# Refining a minibinder against SlyX

The surface this binder covers is one side of a long helix in the SlyX protein of a Spirochaetota bacterium. Leucines, isoleucines and a methionine form a hydrophobic stripe along it, bordered by polar and charged side chains. The 93-residue minibinder lays two helices along that stripe.

Target sequence: MQSDYSTEIQLMHLEDQINRMNLVLADQGHHIDKLTGIITSLKTRLKLLEEGSSGEGVNFDSGGPSEIHPDGGKR

Starting binder: SSESEEEKLEEGREKVEEAKEIVEVLEEAVEELTEMRDEPLEGAAELAADPNPSPASLVRIAQLRGIAAEATEALEYASENLKINREFLEEAA

Predicted structure:
Amino acid sequence: MQSDYSTEIQLMHLEDQINRMNLVLADQGHHIDKLTGIITSLKTRLKLLEEGSSGEGVNFDSGGPSEIHPDGGKR
Amino acid sequence: SSESEEEKLEEGREKVEEAKEIVEVLEEAVEELTEMRDEPLEGAAELAADPNPSPASLVRIAQLRGIAAEATEALEYASENLKINREFLEEAA
Repeated sequence: MQSDYSTEIQLMHLEDQINRMNLVLADQGHHIDKLTGIITSLKTRLKLLEEGSSGEGVNFDSGGPSEIHPDGGKR
Repeated sequence: SSESEEEKLEEGREKVEEAKEIVEVLEEAVEELTEMRDEPLEGAAELAADPNPSPASLVRIAQLRGIAAEATEALEYASENLKINREFLEEAA
């Protein structure tokens, strides 16, 4: 009798805790997907910015690879 | 009865393991976002120390600060979710 009531009360608490955890966990997959996308985007942007810094300084002489019509197109 | 209790206990263990996996992912995200905040800020500060920055340097400073700002917002978001999941793990103990 006494142990039956205690076990039943503990099961009700466990069920309640599981239900509350399910509500929170259902949102976490979405949040993790969002964070993964943000991190990937930031990593890509930072990497491209660092690579651009390494290649800086080669274009100030002319604006493009070729553009001048009768003169040959580049300097 | 006894089988029903075991099924509920197993479900609880599965949810605890799920929360632990989420905590690990969020902890890694916090570490990465912290670097993505701090590294660009240091780079921008170095460039900003030049009293006569070129137009290209000004663009780079703005780009680095933009990356850091987005990382900061994501870091706060990840940290808030990390706190939520850690609290559930403590309650589930």

All structures here are computed, and every effect on binding is judged by a model's score for the interface, with nothing measured. Each variant makes its swaps in the parent sequence, the best binder up to that point.

## Variant 1

K8E with E39M ranks worse than the parent sequence. The binder's Lys8 forms a salt bridge with target Glu15, whereas Glu8 puts like charges together, which may contribute to the loss. Binder Met39 removes a potential repulsion with target Glu50 but finds no stable contact.

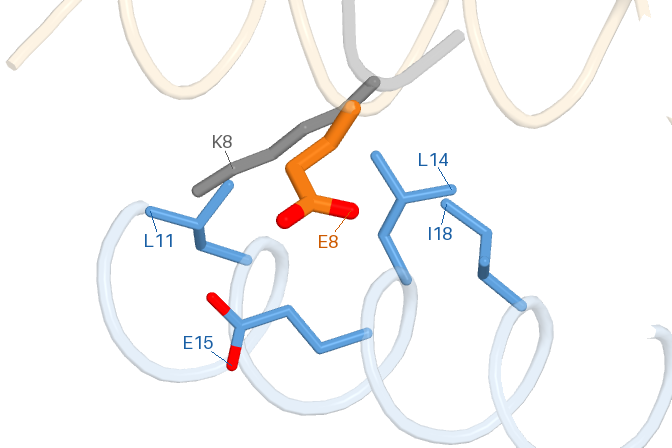
K8E beside target Leu11, Leu14, Glu15 and Ile18, with the old side chain gray, the new one orange and the target's residues blue. Dashes in these pictures mark polar contacts in a single prediction; the text follows the consensus of the predictions, so the two can differ.

## Variant 2

K15E and E70S bring a large predicted loss. In the parent, binder Lys15 lies against target Met21 and Leu25 and hydrogen-bonds to Asn22, while binder Glu70 touches target Leu42 and pairs with Arg45. The variant cannot be placed reliably on the target, so its contacts offer no explanation.

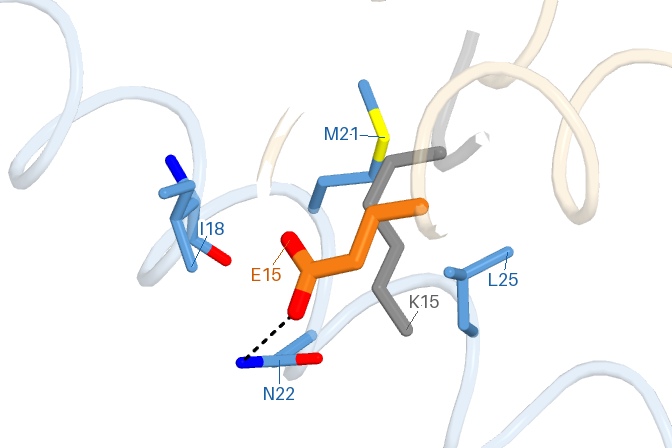
K15E with target Ile18, Met21, Asn22 and Leu25.

## Variant 3

The pair E18F and F88Y is inferior by the score. Binder Phe18 meets target Leu25, just as the glutamate does. Binder Phe88 rests on target Arg20, Met21 and Val24, but the more polar tyrosine keeps only Val24, a retreat that may account for the result.

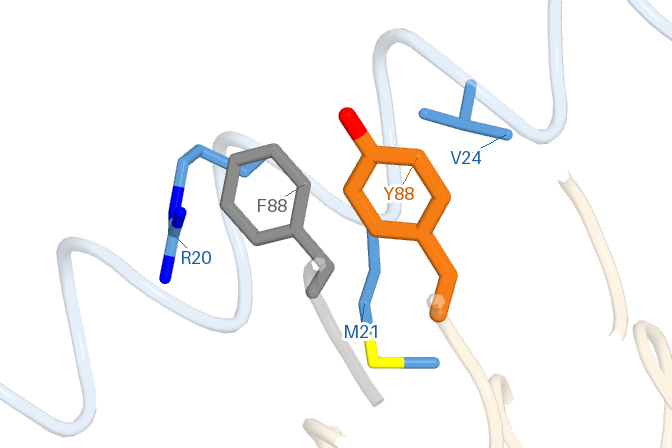
F88Y with target Arg20, Met21 and Val24.

## Variant 4

Together, K8N, M36Y and R60W rank worse. Binder Asn8 reduces the salt bridge with target Glu15 to a hydrogen bond, and binder Tyr36 trades target Ile39 for Leu46. Binder Trp60 still touches target Leu49 and Ser53 but lacks the arginine's hydrogen bond to the Leu49 backbone. Any of these could matter.

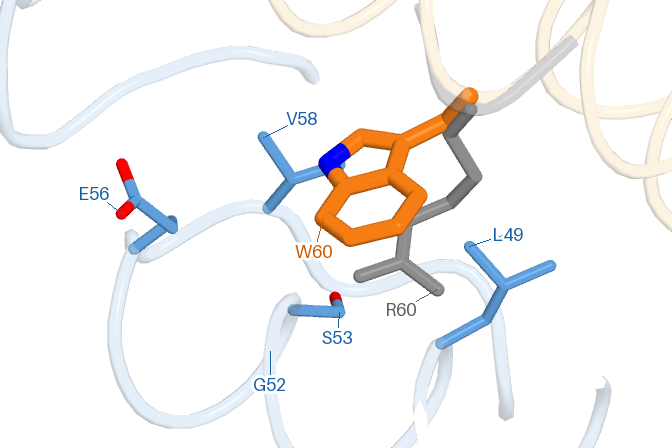
R60W near target Leu49 and Ser53, with the old binder overlaid on the new pose.

## Variant 5

A19L and L64Y give a predicted gain. On the binder's first helix, Ala19 hardly reaches target Leu25, while leucine settles against it. On the second, Tyr64 keeps the contact with target Leu49 and adds Leu46. Fuller cover of the hydrophobic stripe plausibly outweighs the loss of binder Lys8's salt bridge. Both swaps enter the parent sequence.

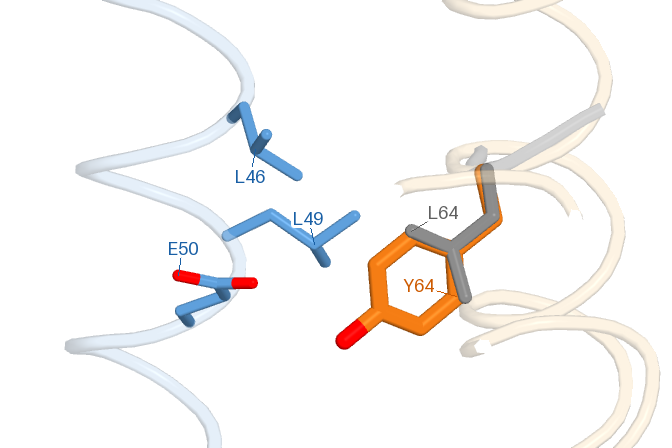
L64Y with target Leu46, Leu49 and Glu50.

## Variant 6

With K8V and P40M, the design ranks worse. Binder Val8 trades target Ile18 for Leu11, and binder Met40 touches target Leu46 as the proline does. However, the binder's Met36 and Tyr64 both lose Leu46, suggesting that the packing around it is disturbed.

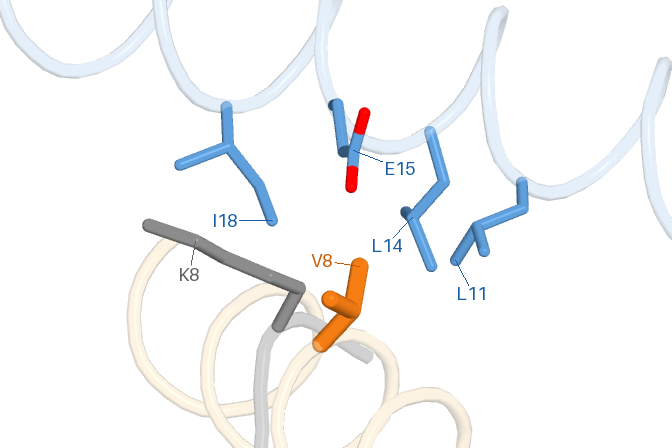
K8V near target Leu11, Leu14, Glu15 and Ile18, with the old binder overlaid on the new pose.

## Variant 7

A predicted loss follows E70Q and N85H. Binder Gln70 stays on target Leu42, but its link to Arg45 becomes a neutral hydrogen bond. Binder His85 keeps the hydrogen bond to target Gln28 and adds Val24. The missing charge or the bulkier ring could be responsible, and this pair cannot separate them.

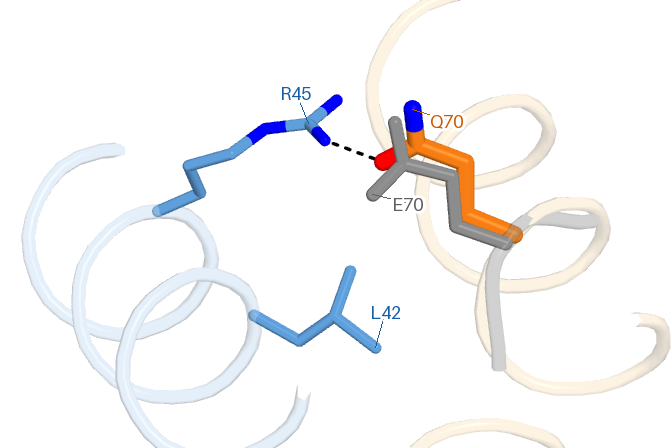
E70Q with target Leu42 and Arg45.

## Variant 8

K15E combined with Q63T is inferior by the score. Binder Glu15 preserves the lysine's contacts with target Met21, Asn22 and Leu25, and binder Thr63 still meets target Leu49. Binder Arg60 loses a hydrogen bond to target Ser53, but the contacts otherwise leave the result unexplained.

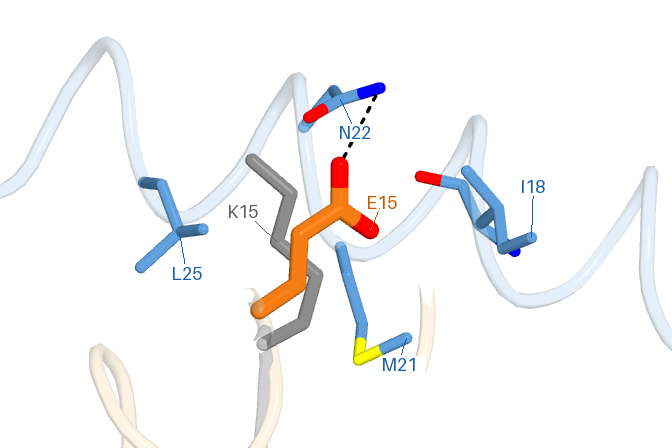
K15E with target Ile18, Met21, Asn22 and Leu25.

## Variant 9

E5Y and K8W rank about level with the parent sequence. Binder Tyr5 extends from target Leu11 to Leu14, and binder Trp8 has the lysine's partners, target Leu14, Glu15 and Ile18. Aromatic bulk seems to buy little at this end, and neither swap is kept.

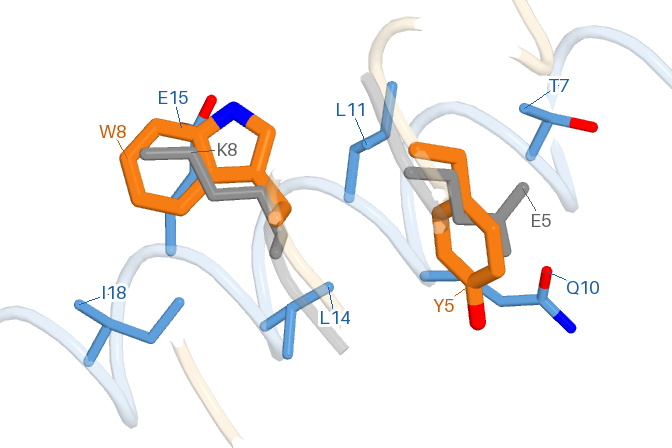
K8W and E5Y near target Leu11, Leu14, Glu15 and Ile18.

## Variant 10

E5L, Q63R and E70Q leave the score essentially unchanged. Binder Leu5 adds contact with target Gln10, and binder Arg63 gains a salt bridge to target Glu56. Binder Gln70 again hydrogen-bonds to target Arg45 in place of a salt bridge. The effects may cancel, or all may be small. The parent stays.

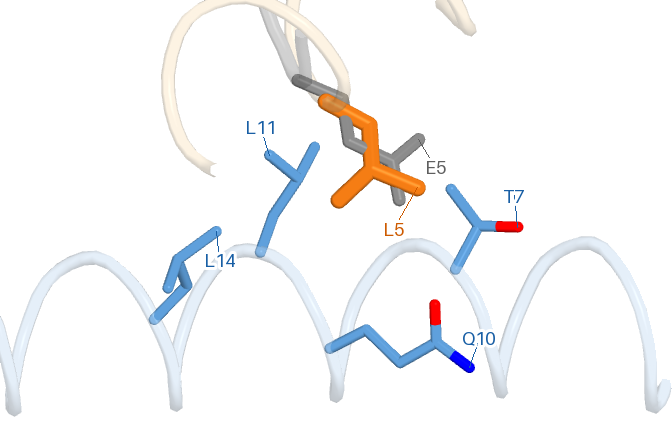
E5L with target Thr7, Gln10, Leu11 and Leu14.

## Variant 11

The set L19M, Q63N and E91A brings neither predicted gain nor loss. Binder Met19 spreads from target Leu25 onto Met21 and Val24, and binder Asn63 stays on target Leu49. Binder Ala91 gives up the glutamate's salt bridge with target Arg20, perhaps offsetting the wider packing. None is carried forward.

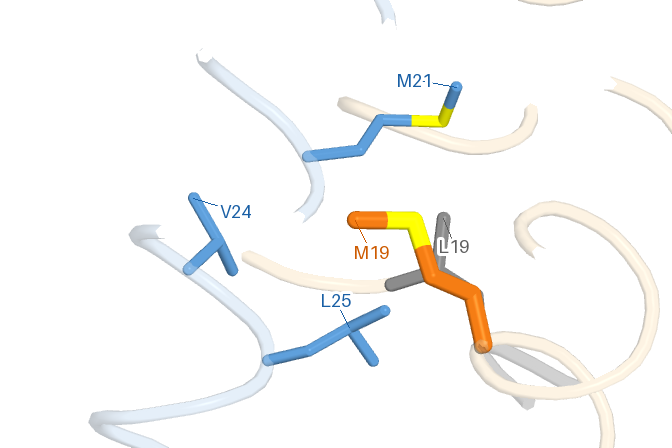
L19M with target Met21, Val24 and Leu25.

## Variant 12

The variant carrying G12K and Y77E is superior by the score. Binder Gly12 has no side chain, whereas lysine lays its carbon chain on target Ile18 and Met21 and hydrogen-bonds to Gln17. Binder Tyr77 touches target His31, Lys34 and Leu35, and glutamate exchanges that packing for a salt bridge with Lys34.

Filling a gap and complementing a charge are both plausible benefits, though their shares are unknown. This becomes the parent sequence.

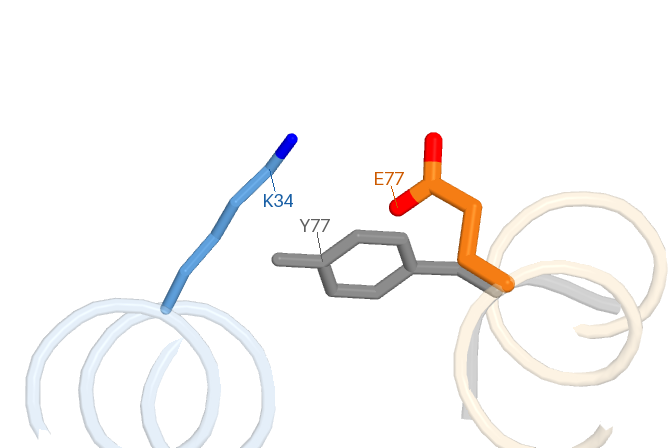
Y77E beside target Lys34, with the old binder overlaid on the new pose.

## Variant 13

E70F with A78R ranks far worse, and the binder adopts a different pose. Binder position 70 leaves target Leu42 and Arg45 for Leu35, while position 78 leaves target Leu35 for Gln28. A long, charged arginine may not fit where alanine faces a leucine, and phenylalanine cannot pair with Arg45. Either might drive the shift.

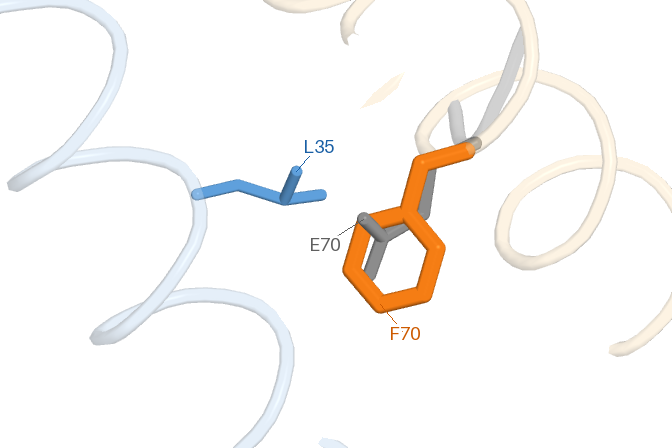
E70F beside target Leu35, with the old binder overlaid on the new pose.

## Variant 14

I22V, E32N and N85S produce a predicted gain. Binder Val22 keeps target Gln28 and Ile32, binder Asn32 keeps target Ile39 but loses the salt bridge to Lys43, and binder Ser85 only grazes target Gln28.

Nearby, the binder's Leu26 now meets target Ile32, and its Asn81 moves a hydrogen bond from target His31 to Gln28. Smaller side chains may let the helices seat better. All three swaps join the parent sequence.

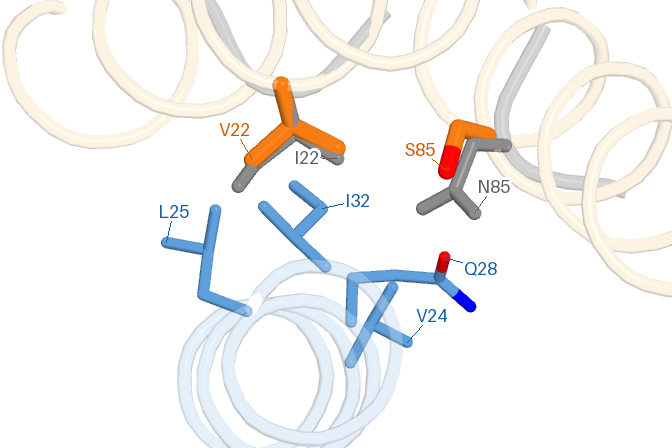
I22V and N85S with target Val24, Leu25, Gln28 and Ile32.

## Variant 15

K8L and F88Y score about the same as the parent. Binder Leu8 keeps target Leu14 and Ile18. Binder Tyr88 loses target Arg20 but, unlike in variant 3, retains Met21 and hydrogen-bonds to its backbone, which may be why it is tolerated here. Neither swap is adopted.

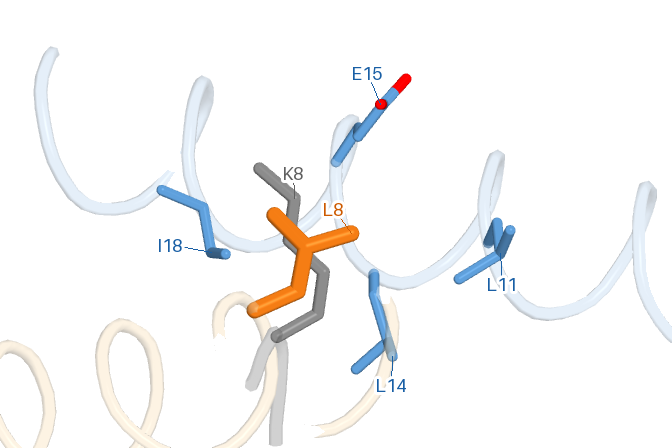
K8L with target Leu11, Leu14, Glu15 and Ile18.

## Variant 16

The ranking holds roughly steady with S2N and E70D. Binder Asn2 merely brushes target Thr7. The shorter binder Asp70 loses target Leu42 but retains the salt bridge with Arg45, suggesting that the Leu42 contact is dispensable. The parent is unchanged.

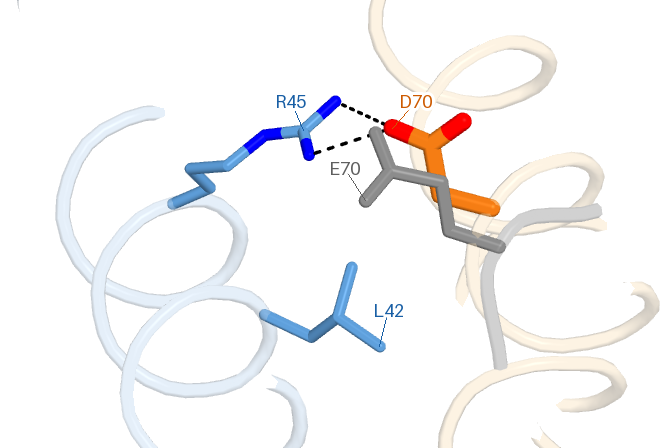
E70D with target Leu42 and Arg45.

## Variant 17

K8D and G66I make no clear difference to the score and are not kept. Binder Asp8 retains target Leu11, Leu14 and Ile18, though it sits near the like charge of Glu15. This parent has no salt bridge there to lose, which may explain the contrast with variant 1. Binder Ile66, like the glycine, scarcely reaches target Arg45.

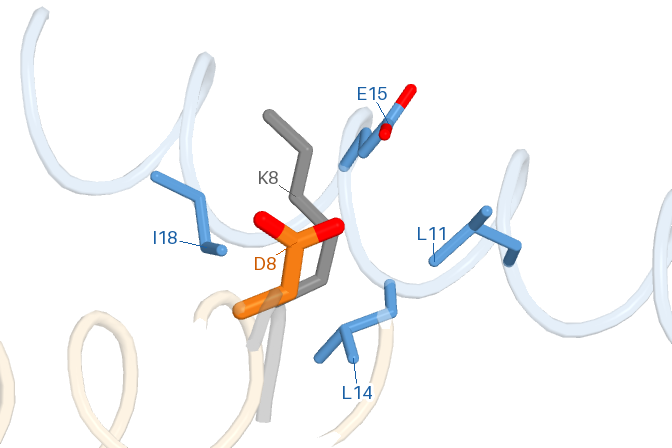
K8D near target Leu11, Leu14, Glu15 and Ile18, with the old binder overlaid on the new pose.

## The resulting binder

Variant 14 is the best overall. It carries G12K, A19L, I22V, E32N, L64Y, Y77E and N85S, ranks far better than the starting binder, and has a confidently predicted interface.

Final binder: SSESEEEKLEEKREKVEELKEVVEVLEEAVENLTEMRDEPLEGAAELAADPNPSPASLVRIAQYRGIAAEATEALEEASENLKISREFLEEAA

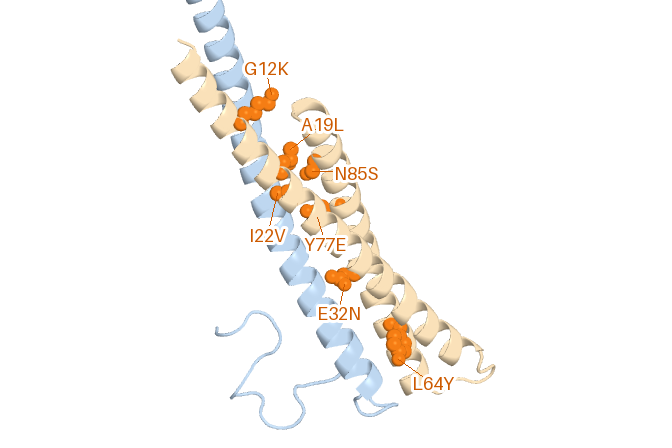
The final complex, with the target pale blue, the binder pale orange and the side chains that differ from the start as orange spheres.

## What this target wants

The predictions favor continuous nonpolar cover of the target's stripe. Binder Phe88 covers target Met21 and Val24, and binder Leu19 meets target Leu25. The binder's Val22, Val25 and Leu26 surround target Ile32, its Leu33 meets target Ile39, and its Met36, Tyr64 and Ile67 share the stretch from target Leu42 to Leu49. Small alanines at binder positions 74 and 78 face target Ile38 and Leu35.

Along the borders, the favored design has complementary polar partners. Binder lysines 12 and 15 combine packing with hydrogen bonds to target Gln17 and Asn22. Acids at binder positions 70 and 77 pair with target Arg45 and Lys34. Binder Asn81 hydrogen-bonds to target Gln28, beside a small Ser85, and binder Arg60 to the backbone of target Leu49.

Since the swaps come in groups, the cautions are tentative. The predictions disfavor glutamate at binder position 15, and both large losses involve removing the acid at position 70, once alongside a bulky arginine at 78, although a variant with glutamine at 70 holds level. Extra hydrophobic bulk at binder positions 5, 8 and 66 brings no predicted gain.